The target was a DUF211 domain-containing protein from Candidatus Lokiarchaeota.

Target sequence: MIRRLVLDILKPFDPEINIVATELINRCKNSNDVSVNITVYEVDKLTTTCKVIIEGTHLDYDEIQEILISMNCVIHSLDQVVAGSKLVEDIDTPLD

Starting nanobody, numbered sequentially along the chain: QVQLVESGGGLVQPGGSLRLSCVASGFTFSLYSMNWFRQAPGKEREFVAGVTGRESYAYYADSVKGRFTVSRDDAKNTVYLQMNSLKPEDTGVYYCKRFDVERLEELWGQGTQVTVSS

A model of the two together, with the target as the first chain:
Amino acid sequence: MIRRLVLDILKPFDPEINIVATELINRCKNSNDVSVNITVYEVDKLTTTCKVIIEGTHLDYDEIQEILISMNCVIHSLDQVVAGSKLVEDIDTPLD
Amino acid sequence: QVQLVESGGGLVQPGGSLRLSCVASGFTFSLYSMNWFRQAPGKEREFVAGVTGRESYAYYADSVKGRFTVSRDDAKNTVYLQMNSLKPEDTGVYYCKRFDVERLEELWGQGTQVTVSS
């Protein structure tokens, strides 16, 4: 079971990250068990680069990809996956 | 030639309804998410609503949720915005937009004016 995903994405300026975060929560099948954090790291002419942290107990990566792609996001990389019955403590990653 | 043409705007009293249409041509409409934006005089364009391609999921700005409904008819290459319970704050030029993330290109219509006043 997947409990955390950390994605690096390219997102159009609109809709803003609050709507993207809300759609991720609302469209996941276990929406009451899903939490999302989106942070913008880089701003370009028509897009932003964002870090998306998704936590839950039974995350479906294919479902999350479809939601993001449907909102015109491109997934650059899957940077972290936490799987299992016990959440592994987060550690600071090297600076990006 | 790739284009989007909005229609259906007009003058309506508060509490009224309007239905906007945006007809697309020159691309494979069913594959693209389509968005509605609006712009009041002297303000920046703001997101209103969108509908995804393929599976047709709708999503909304908080200010219009529950009052507006976005939909699409892929056979007619058209996206619609049904606007109910209109308020003076909804006044502005309404645009439809397609964004092509692979080409990093925006396509906008020319807009249709919506005026809500007594």
């Amino acid at each position: 079971m997947i409990r955390r995903l950390v994605l690096d994405i390219l997102k159009p300026f609109d809709p803003e990250i609050n709507i993207v975060a809300t759609e991720l929560i609302n469209r996941c099948k276990n929406s009451n068990d899903v939490s999302v954090n989106i942070t913008v790291y880089e701003v370009d002419k028509l897009t932003t680069t964002c870090k998306v942290i998704i936590e839950g107990t039974h995350l479906d990566y294919d479902e999350i990809q479809e939601i993001l792609i449907s909102m015109n996001c491109v997934i650059h990389s899957l940077d972290q996956v936490v799987a299992g019955s016990k959440l592994v403590e987060d550690i600071d990653t090297p600076l990006d | 030639q790739v284009q989007l043409v909005e229609s259906g705007g007009g003058l309506v009293q508060p509490g009224g309804s309007l239905r906007l249409s945006c007809v697309a041509s020159g691309f494979t409409f069913s594959l693209y998410s389509m968005n509605w934006f609006r712009q009041a005089p002297g303000k920046e364009r703001e997101f209103v609503a969108g509908v995804t391609g393929r599976e047709s999921y709708a999503y909304y700005a908080d200010s219009v949720k529950g009052r507006f409904t976005v939909s699409r008819d892929d056979a007619k290459n058209t996206v619609y915005l049904q606007m109910n319970s209109l308020k003076p704050e909804d006044t502005g030029v309404y645009y439809c937009k397609r964004f092509d993330v692979e080409r990093l290109e925006e396509l906008w219509g020319q807009g249709t004016q919506v005026t809500v006043s007594s």

All structures and binding outcomes here were predicted from modeled complexes, not measured.

## Trial 1: L31K, E55Y and V101I

L31K, E55Y and V101I together made a likely far better binder than the starting design. In CDR2, Glu55 had sat near the target's like-charged Glu66, whereas Tyr55 lay against target Arg27, Ile67 and Ser70. In CDR3, Ile101 kept valine's contacts with target Asn72 and Val74 and also reached Leu10 and Lys11. Lys31 in CDR1 only grazed the target.

Binder Ser33 gained backbone hydrogen bonds to target Ser70 and Asn72, though a few contacts elsewhere lapsed. Less repulsion and fuller packing plausibly helped, but no substitution could be credited alone. This variant became the reference.

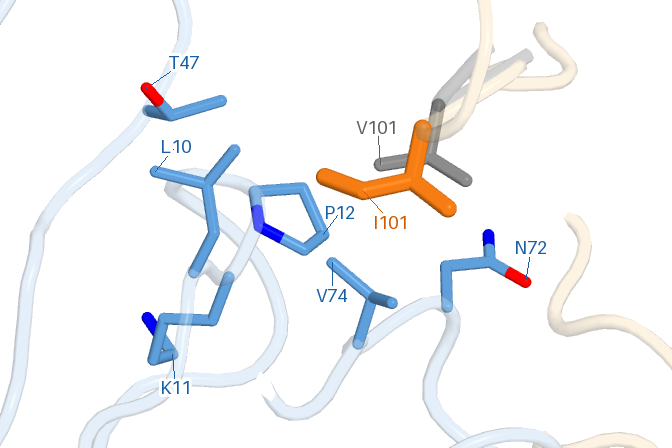
V101I beside target Leu10, Lys11, Asn72 and Val74, with the old side chain gray, the new one orange and target residues blue. The close-ups each come from a single predicted structure, whose polar contacts are dashed; the description keeps to bonds found in a majority of the models.

## Trial 2: L104E

Think of L104E here as a large predicted downgrade to binding. Leu104 in CDR3 had only brushed target Leu10, Leu46 and Thr47, yet with glutamate the binder could not be placed reliably. Such light contacts did not explain the loss.

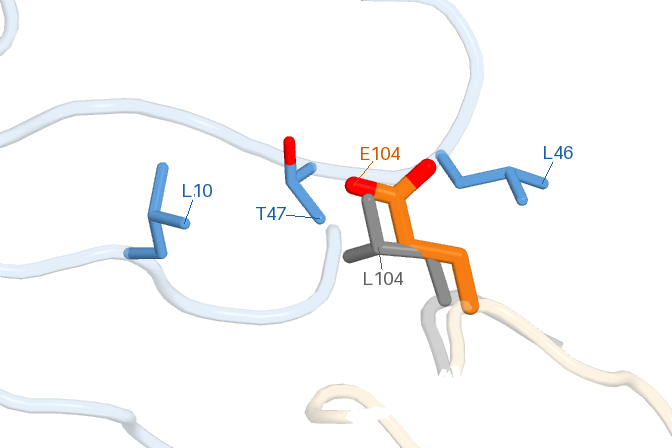
L104E near target Leu10, Leu46 and Thr47.

## Trial 3: S33T and F99G

For the S33T and F99G variant, predicted affinity fell far below the reference. Ser33 in CDR1 had hydrogen-bonded to target Ser70 and Asn72 and touched Met71, while Phe99 in CDR3 had covered target Pro12, Leu46 and Thr47. No dependable complex emerged. Threonine's extra methyl might have crowded the site, or losing the ring might have left a gap.

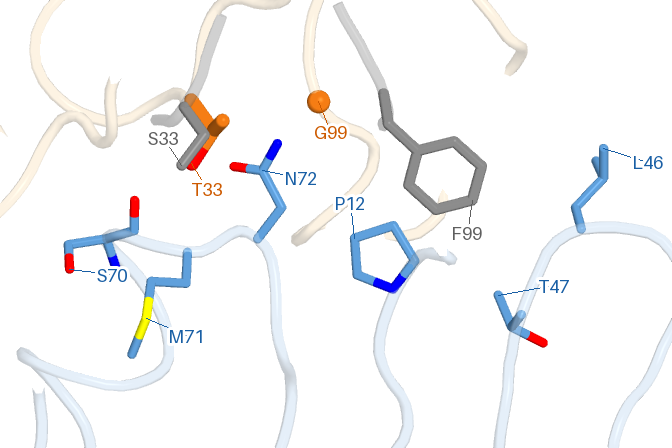
S33T and F99G laid onto the reference pose, near target Pro12, Leu46, Ser70 and Asn72.

## Trial 4: R54H

Against the target, the R54H variant was predicted to perform far worse than the reference. Arg54 in CDR2 had formed a salt bridge with target Glu66. Histidine, shorter and mostly neutral, merely skimmed target Ile69 and Ser70. The binder shifted and Ser33 lost its backbone hydrogen bonds, suggesting that the salt bridge had helped hold the orientation.

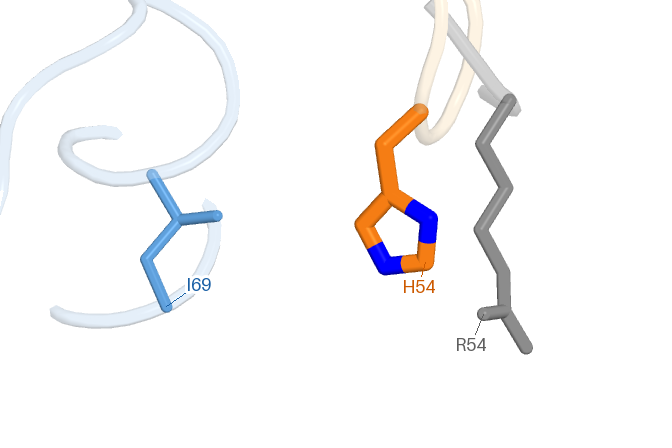
R54H near target Ile69, with the old binder laid onto the new pose.

## Trial 5: T52L, G53Q and F99E

With T52L, G53Q and F99E, computed affinity showed a steep decline from the reference. In CDR2, Thr52 had rested on target Met71, and Gly53 had shared a backbone hydrogen bond with target Ser70. The variant's placement was uncertain. Larger residues might have obstructed that close approach, and glutamate was probably a poor replacement for Phe99 on a largely nonpolar patch.

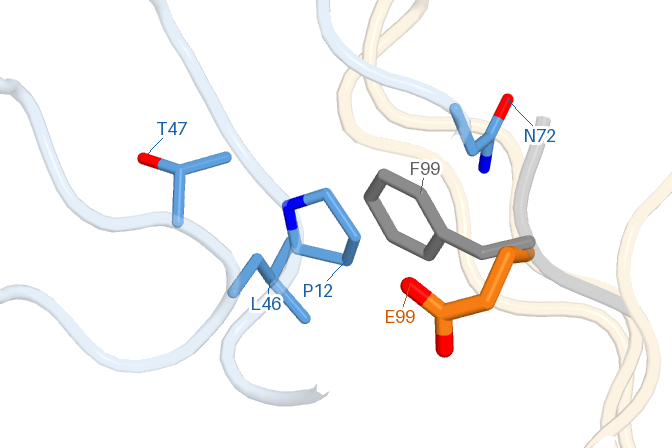
F99E near target Pro12, Leu46, Thr47 and Asn72.

## Trial 6: Y32H

Y32H made a likely much poorer binder than the reference. Tyr32 in CDR1 had leaned on target Ile69 and Asn72, and histidine gave no trustworthy arrangement. Its smaller, more polar ring perhaps covered the isoleucine less well.

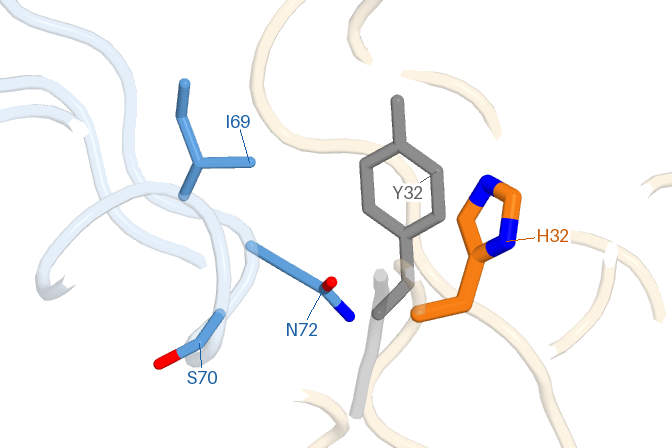
Y32H laid onto the reference pose, beside target Ile69, Ser70 and Asn72.

## Trial 7: E106M

E106M amounted to a large downgrade in predicted binding. Glu106 in CDR3 had lain against target Leu46, and with methionine the docking became uncertain. A nonpolar side chain would ordinarily suit a leucine neighbor, so this contact did not account for the result.

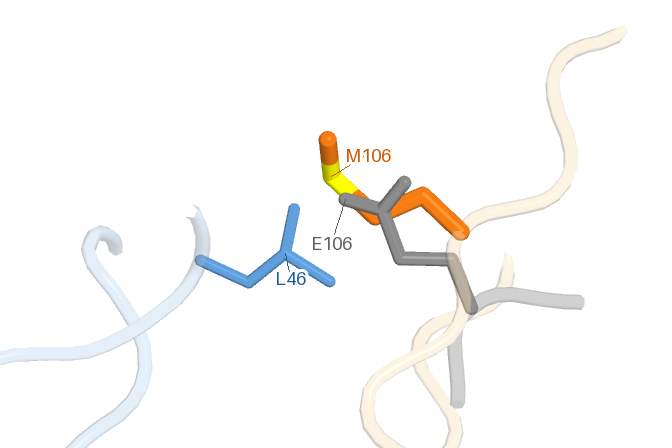
E106M beside target Leu46.

## Trial 8: Y32W, Y59S and F99R

For the Y32W, Y59S and F99R variant, expected affinity dropped far below the reference. Tyr59 in CDR2 had covered target Pro15 and Ile19, a nonpolar surface that serine would struggle to reach. Tryptophan added bulk at binder position 32, and arginine put a charge in place of Phe99. Any of these might explain why no convincing complex was found.

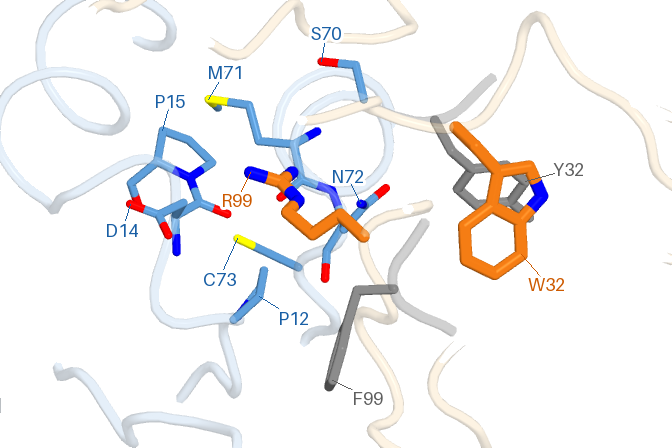
F99R and Y32W laid onto the reference pose, near target Pro12, Pro15, Ser70 and Asn72.

## Trial 9: S33N, F99Y and I101E

The S33N, F99Y and I101E variant was predicted to perform much worse than the reference. Its binding mode was unresolved. Asparagine enlarged binder position 33 near the target backbone, tyrosine added a hydroxyl to the ring that had faced target Leu46, and glutamate brought charge toward target Leu10 and Val74. Their effects could not be separated.

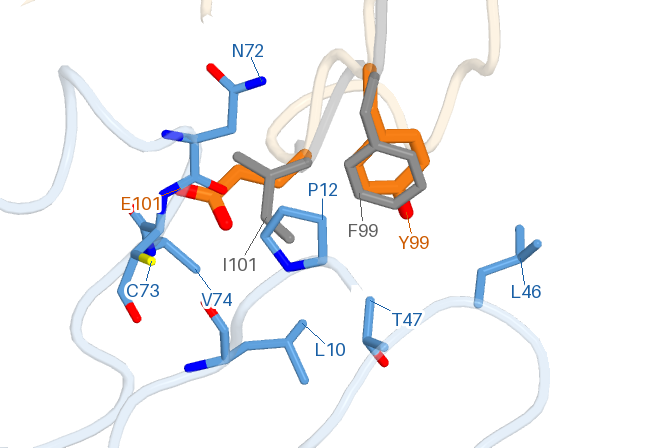
F99Y and I101E laid onto the reference pose, near target Leu10, Pro12, Leu46 and Val74.

## Trial 10: Y32F, S33G and Y55P

Y32F, S33G and Y55P brought a sharp decline from the reference in modeled affinity. Phe32 made no lasting target contact, Gly33 lacked serine's hydrogen bonds, and Pro55 only grazed target Arg27, giving up Ile67 and Ser70. The binder's Gly53 hydrogen bond and Arg54 salt bridge also disappeared. Together, the substitutions seemed to loosen both CDR1 and CDR2 from the helix carrying target Ser70.

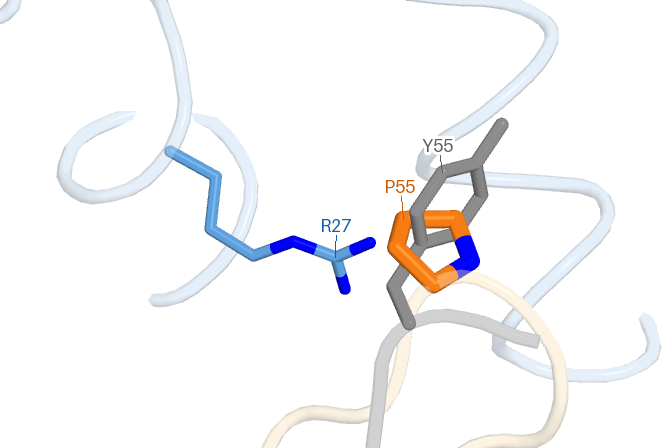
Y55P near target Arg27, with the old binder laid onto the new pose.

## Trial 11: T52W

T52W gave a likely far poorer binder than the reference. Whereas Thr52 had touched target Met71, tryptophan settled against target Ile69 and Ser70. The binder moved, and Ser33 lost its backbone hydrogen bonds. The large ring probably did not fit the original space, and its new contacts did not appear to compensate.

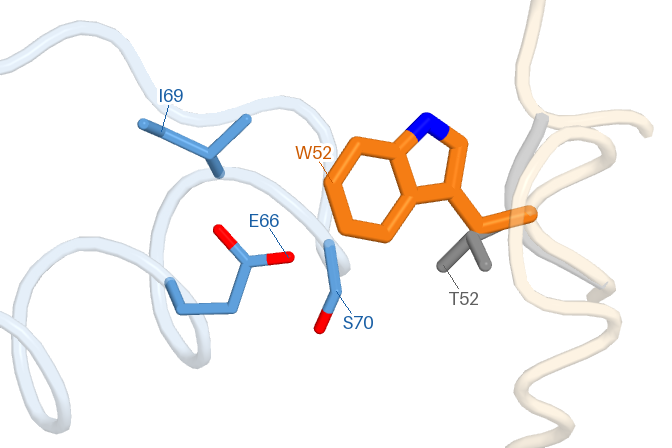
T52W near target Glu66, Ile69 and Ser70, with the old binder laid onto the new pose.

## Trial 12: L104T

Think of L104T as a major downgrade to predicted binding. As with glutamate in trial 2, threonine left the binder without a reliable placement. Leucine's faint contacts with target Leu10, Leu46 and Thr47 again offered little explanation.

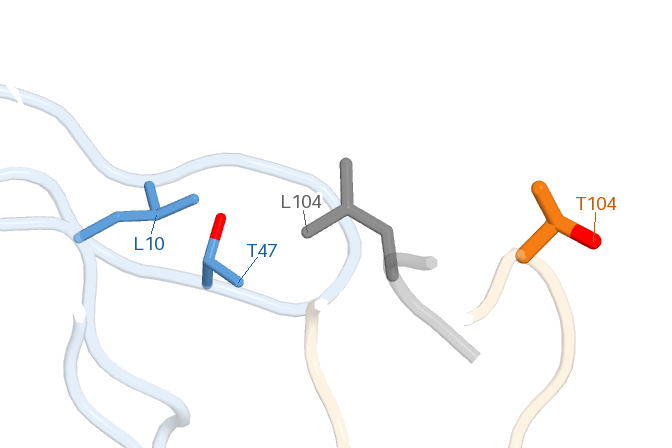
L104T laid onto the reference pose, near target Leu10 and Thr47.

## Trial 13: I101N

For the I101N variant, predicted affinity fell steeply relative to the reference. Ile101 had nestled among target Leu10, Lys11, Asn72 and Val74, and asparagine yielded no credible complex. This single substitution suggested that the site needed a nonpolar side chain, since burying an amide is costly without hydrogen-bond partners.

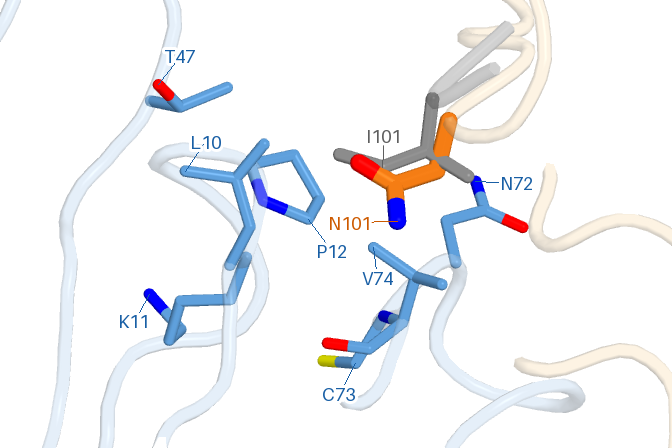
I101N laid onto the reference pose, among target Leu10, Lys11, Asn72 and Val74.

## Trial 14: Y57T

Against the target, the Y57T variant was predicted to perform better than the reference. Tyr57 in CDR2 had rested on target Ile19 and Glu23. Threonine gave up Ile19 but kept touching Glu23 and hydrogen-bonded to both Glu23 and Arg27. A short side chain bearing a hydroxyl apparently suited this charged helical face better than a ring. Y57T was carried into the new reference.

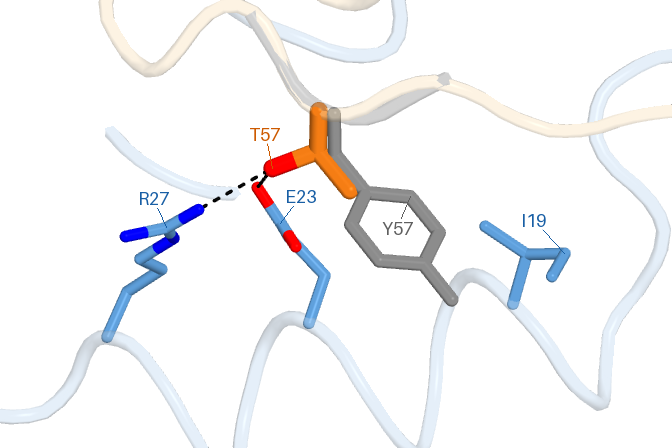
Y57T beside target Ile19, Glu23 and Arg27.

## Trial 15: S33G and Y59Q

S33G with Y59Q produced a large decline from the reference in computed affinity. The model could not settle on a complex. Glycine might have made CDR1 too flexible, while glutamine removed the ring that had covered target Pro15 and Ile19. Neither was tested alone.

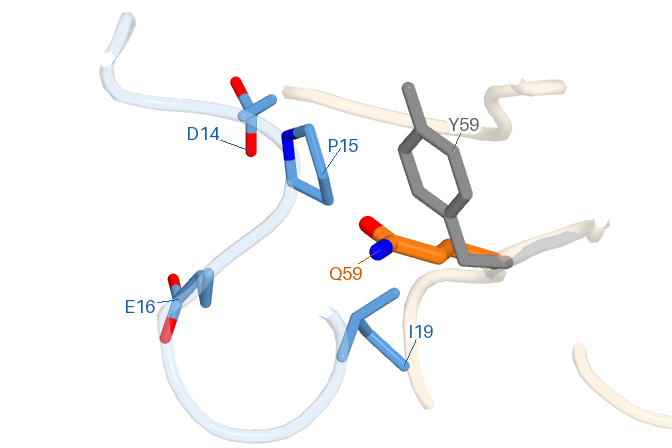
Y59Q laid onto the reference pose, near target Asp14, Pro15, Glu16 and Ile19.

## Trial 16: K31S

K31S made a likely much poorer binder than the reference. Lysine had only brushed target Ile69 and Ser70, and serine did the same while also grazing Asn72. Binder Ser33 lost contact with target Met71, but these small changes did not explain so large a drop.

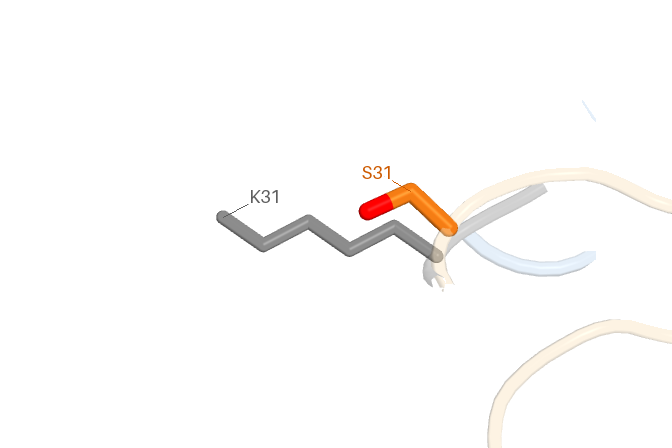
K31S, with no target residue close enough to be drawn.

## Trial 17: S33A and L104E

Think of S33A with L104E as an upgrade to predicted binding. Ala33 gave up serine's side-chain hydrogen bond but kept the backbone bonds to target Ser70 and Asn72 and the contact with Met71, so the hydroxyl appeared dispensable. Glu104 now lay against target Leu10. Binder Ile101 gained target Cys73, while binder Tyr32 lost Asn72.

L104E alone had fared far worse in trial 2, before either Y57T or S33A was present. Its effect therefore seemed to depend on context, and the gain could not be assigned to either substitution. Both were kept.

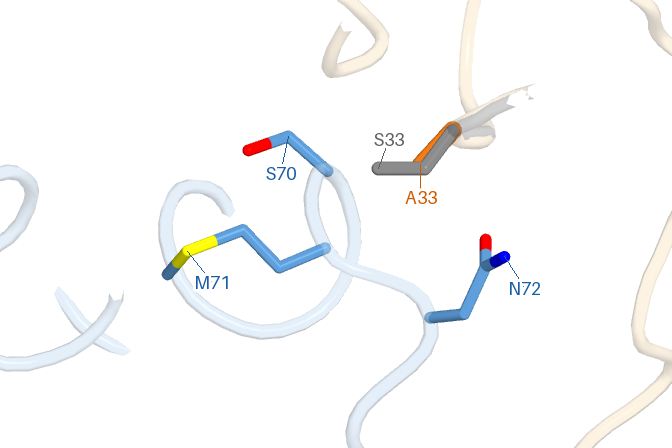
S33A beside target Ser70, Met71 and Asn72.

## The final design

The trial 17 variant was the best overall, carrying L31K, S33A, E55Y, Y57T, V101I and L104E. It was predicted to bind far better than the starting design, with a confidently modeled interface.

Final sequence: QVQLVESGGGLVQPGGSLRLSCVASGFTFSKYAMNWFRQAPGKEREFVAGVTGRYSTAYYADSVKGRFTVSRDDAKNTVYLQMNSLKPEDTGVYYCKRFDIEREEELWGQGTQVTVSS

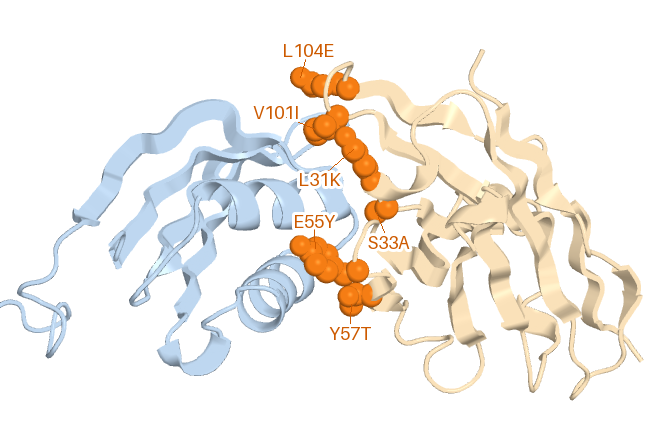
The final complex, with the target pale blue, the binder pale orange and side chains that differ from the start shown as orange spheres.

## What this target wants from a binder

The predictions favored a close backbone approach to target Ser70 and Asn72, made by alanine or serine at binder position 33 and by Gly53, with a compact Thr52 against target Met71. Around this core they favored binder Arg54 paired with target Glu66, Tyr32 on target Ile69, Tyr55 across target Arg27, Ile67 and Ser70, and Thr57 hydrogen-bonded to target Glu23 and Arg27.

Nonpolar patches appeared to suit binder Ile101 against target Leu10 and Val74, Phe99 against target Pro12 and Leu46, and Tyr59 against target Pro15 and Ile19, although positions 59 and 99 were never changed alone.

The predictions argued against bulk at binder position 52, a smaller polar ring at 32, polar residues at 101 and loss of the salt bridge at 54. They also favored keeping Lys31 and Glu106 despite their modest contacts, and Glu104 only alongside Ala33 and Thr57.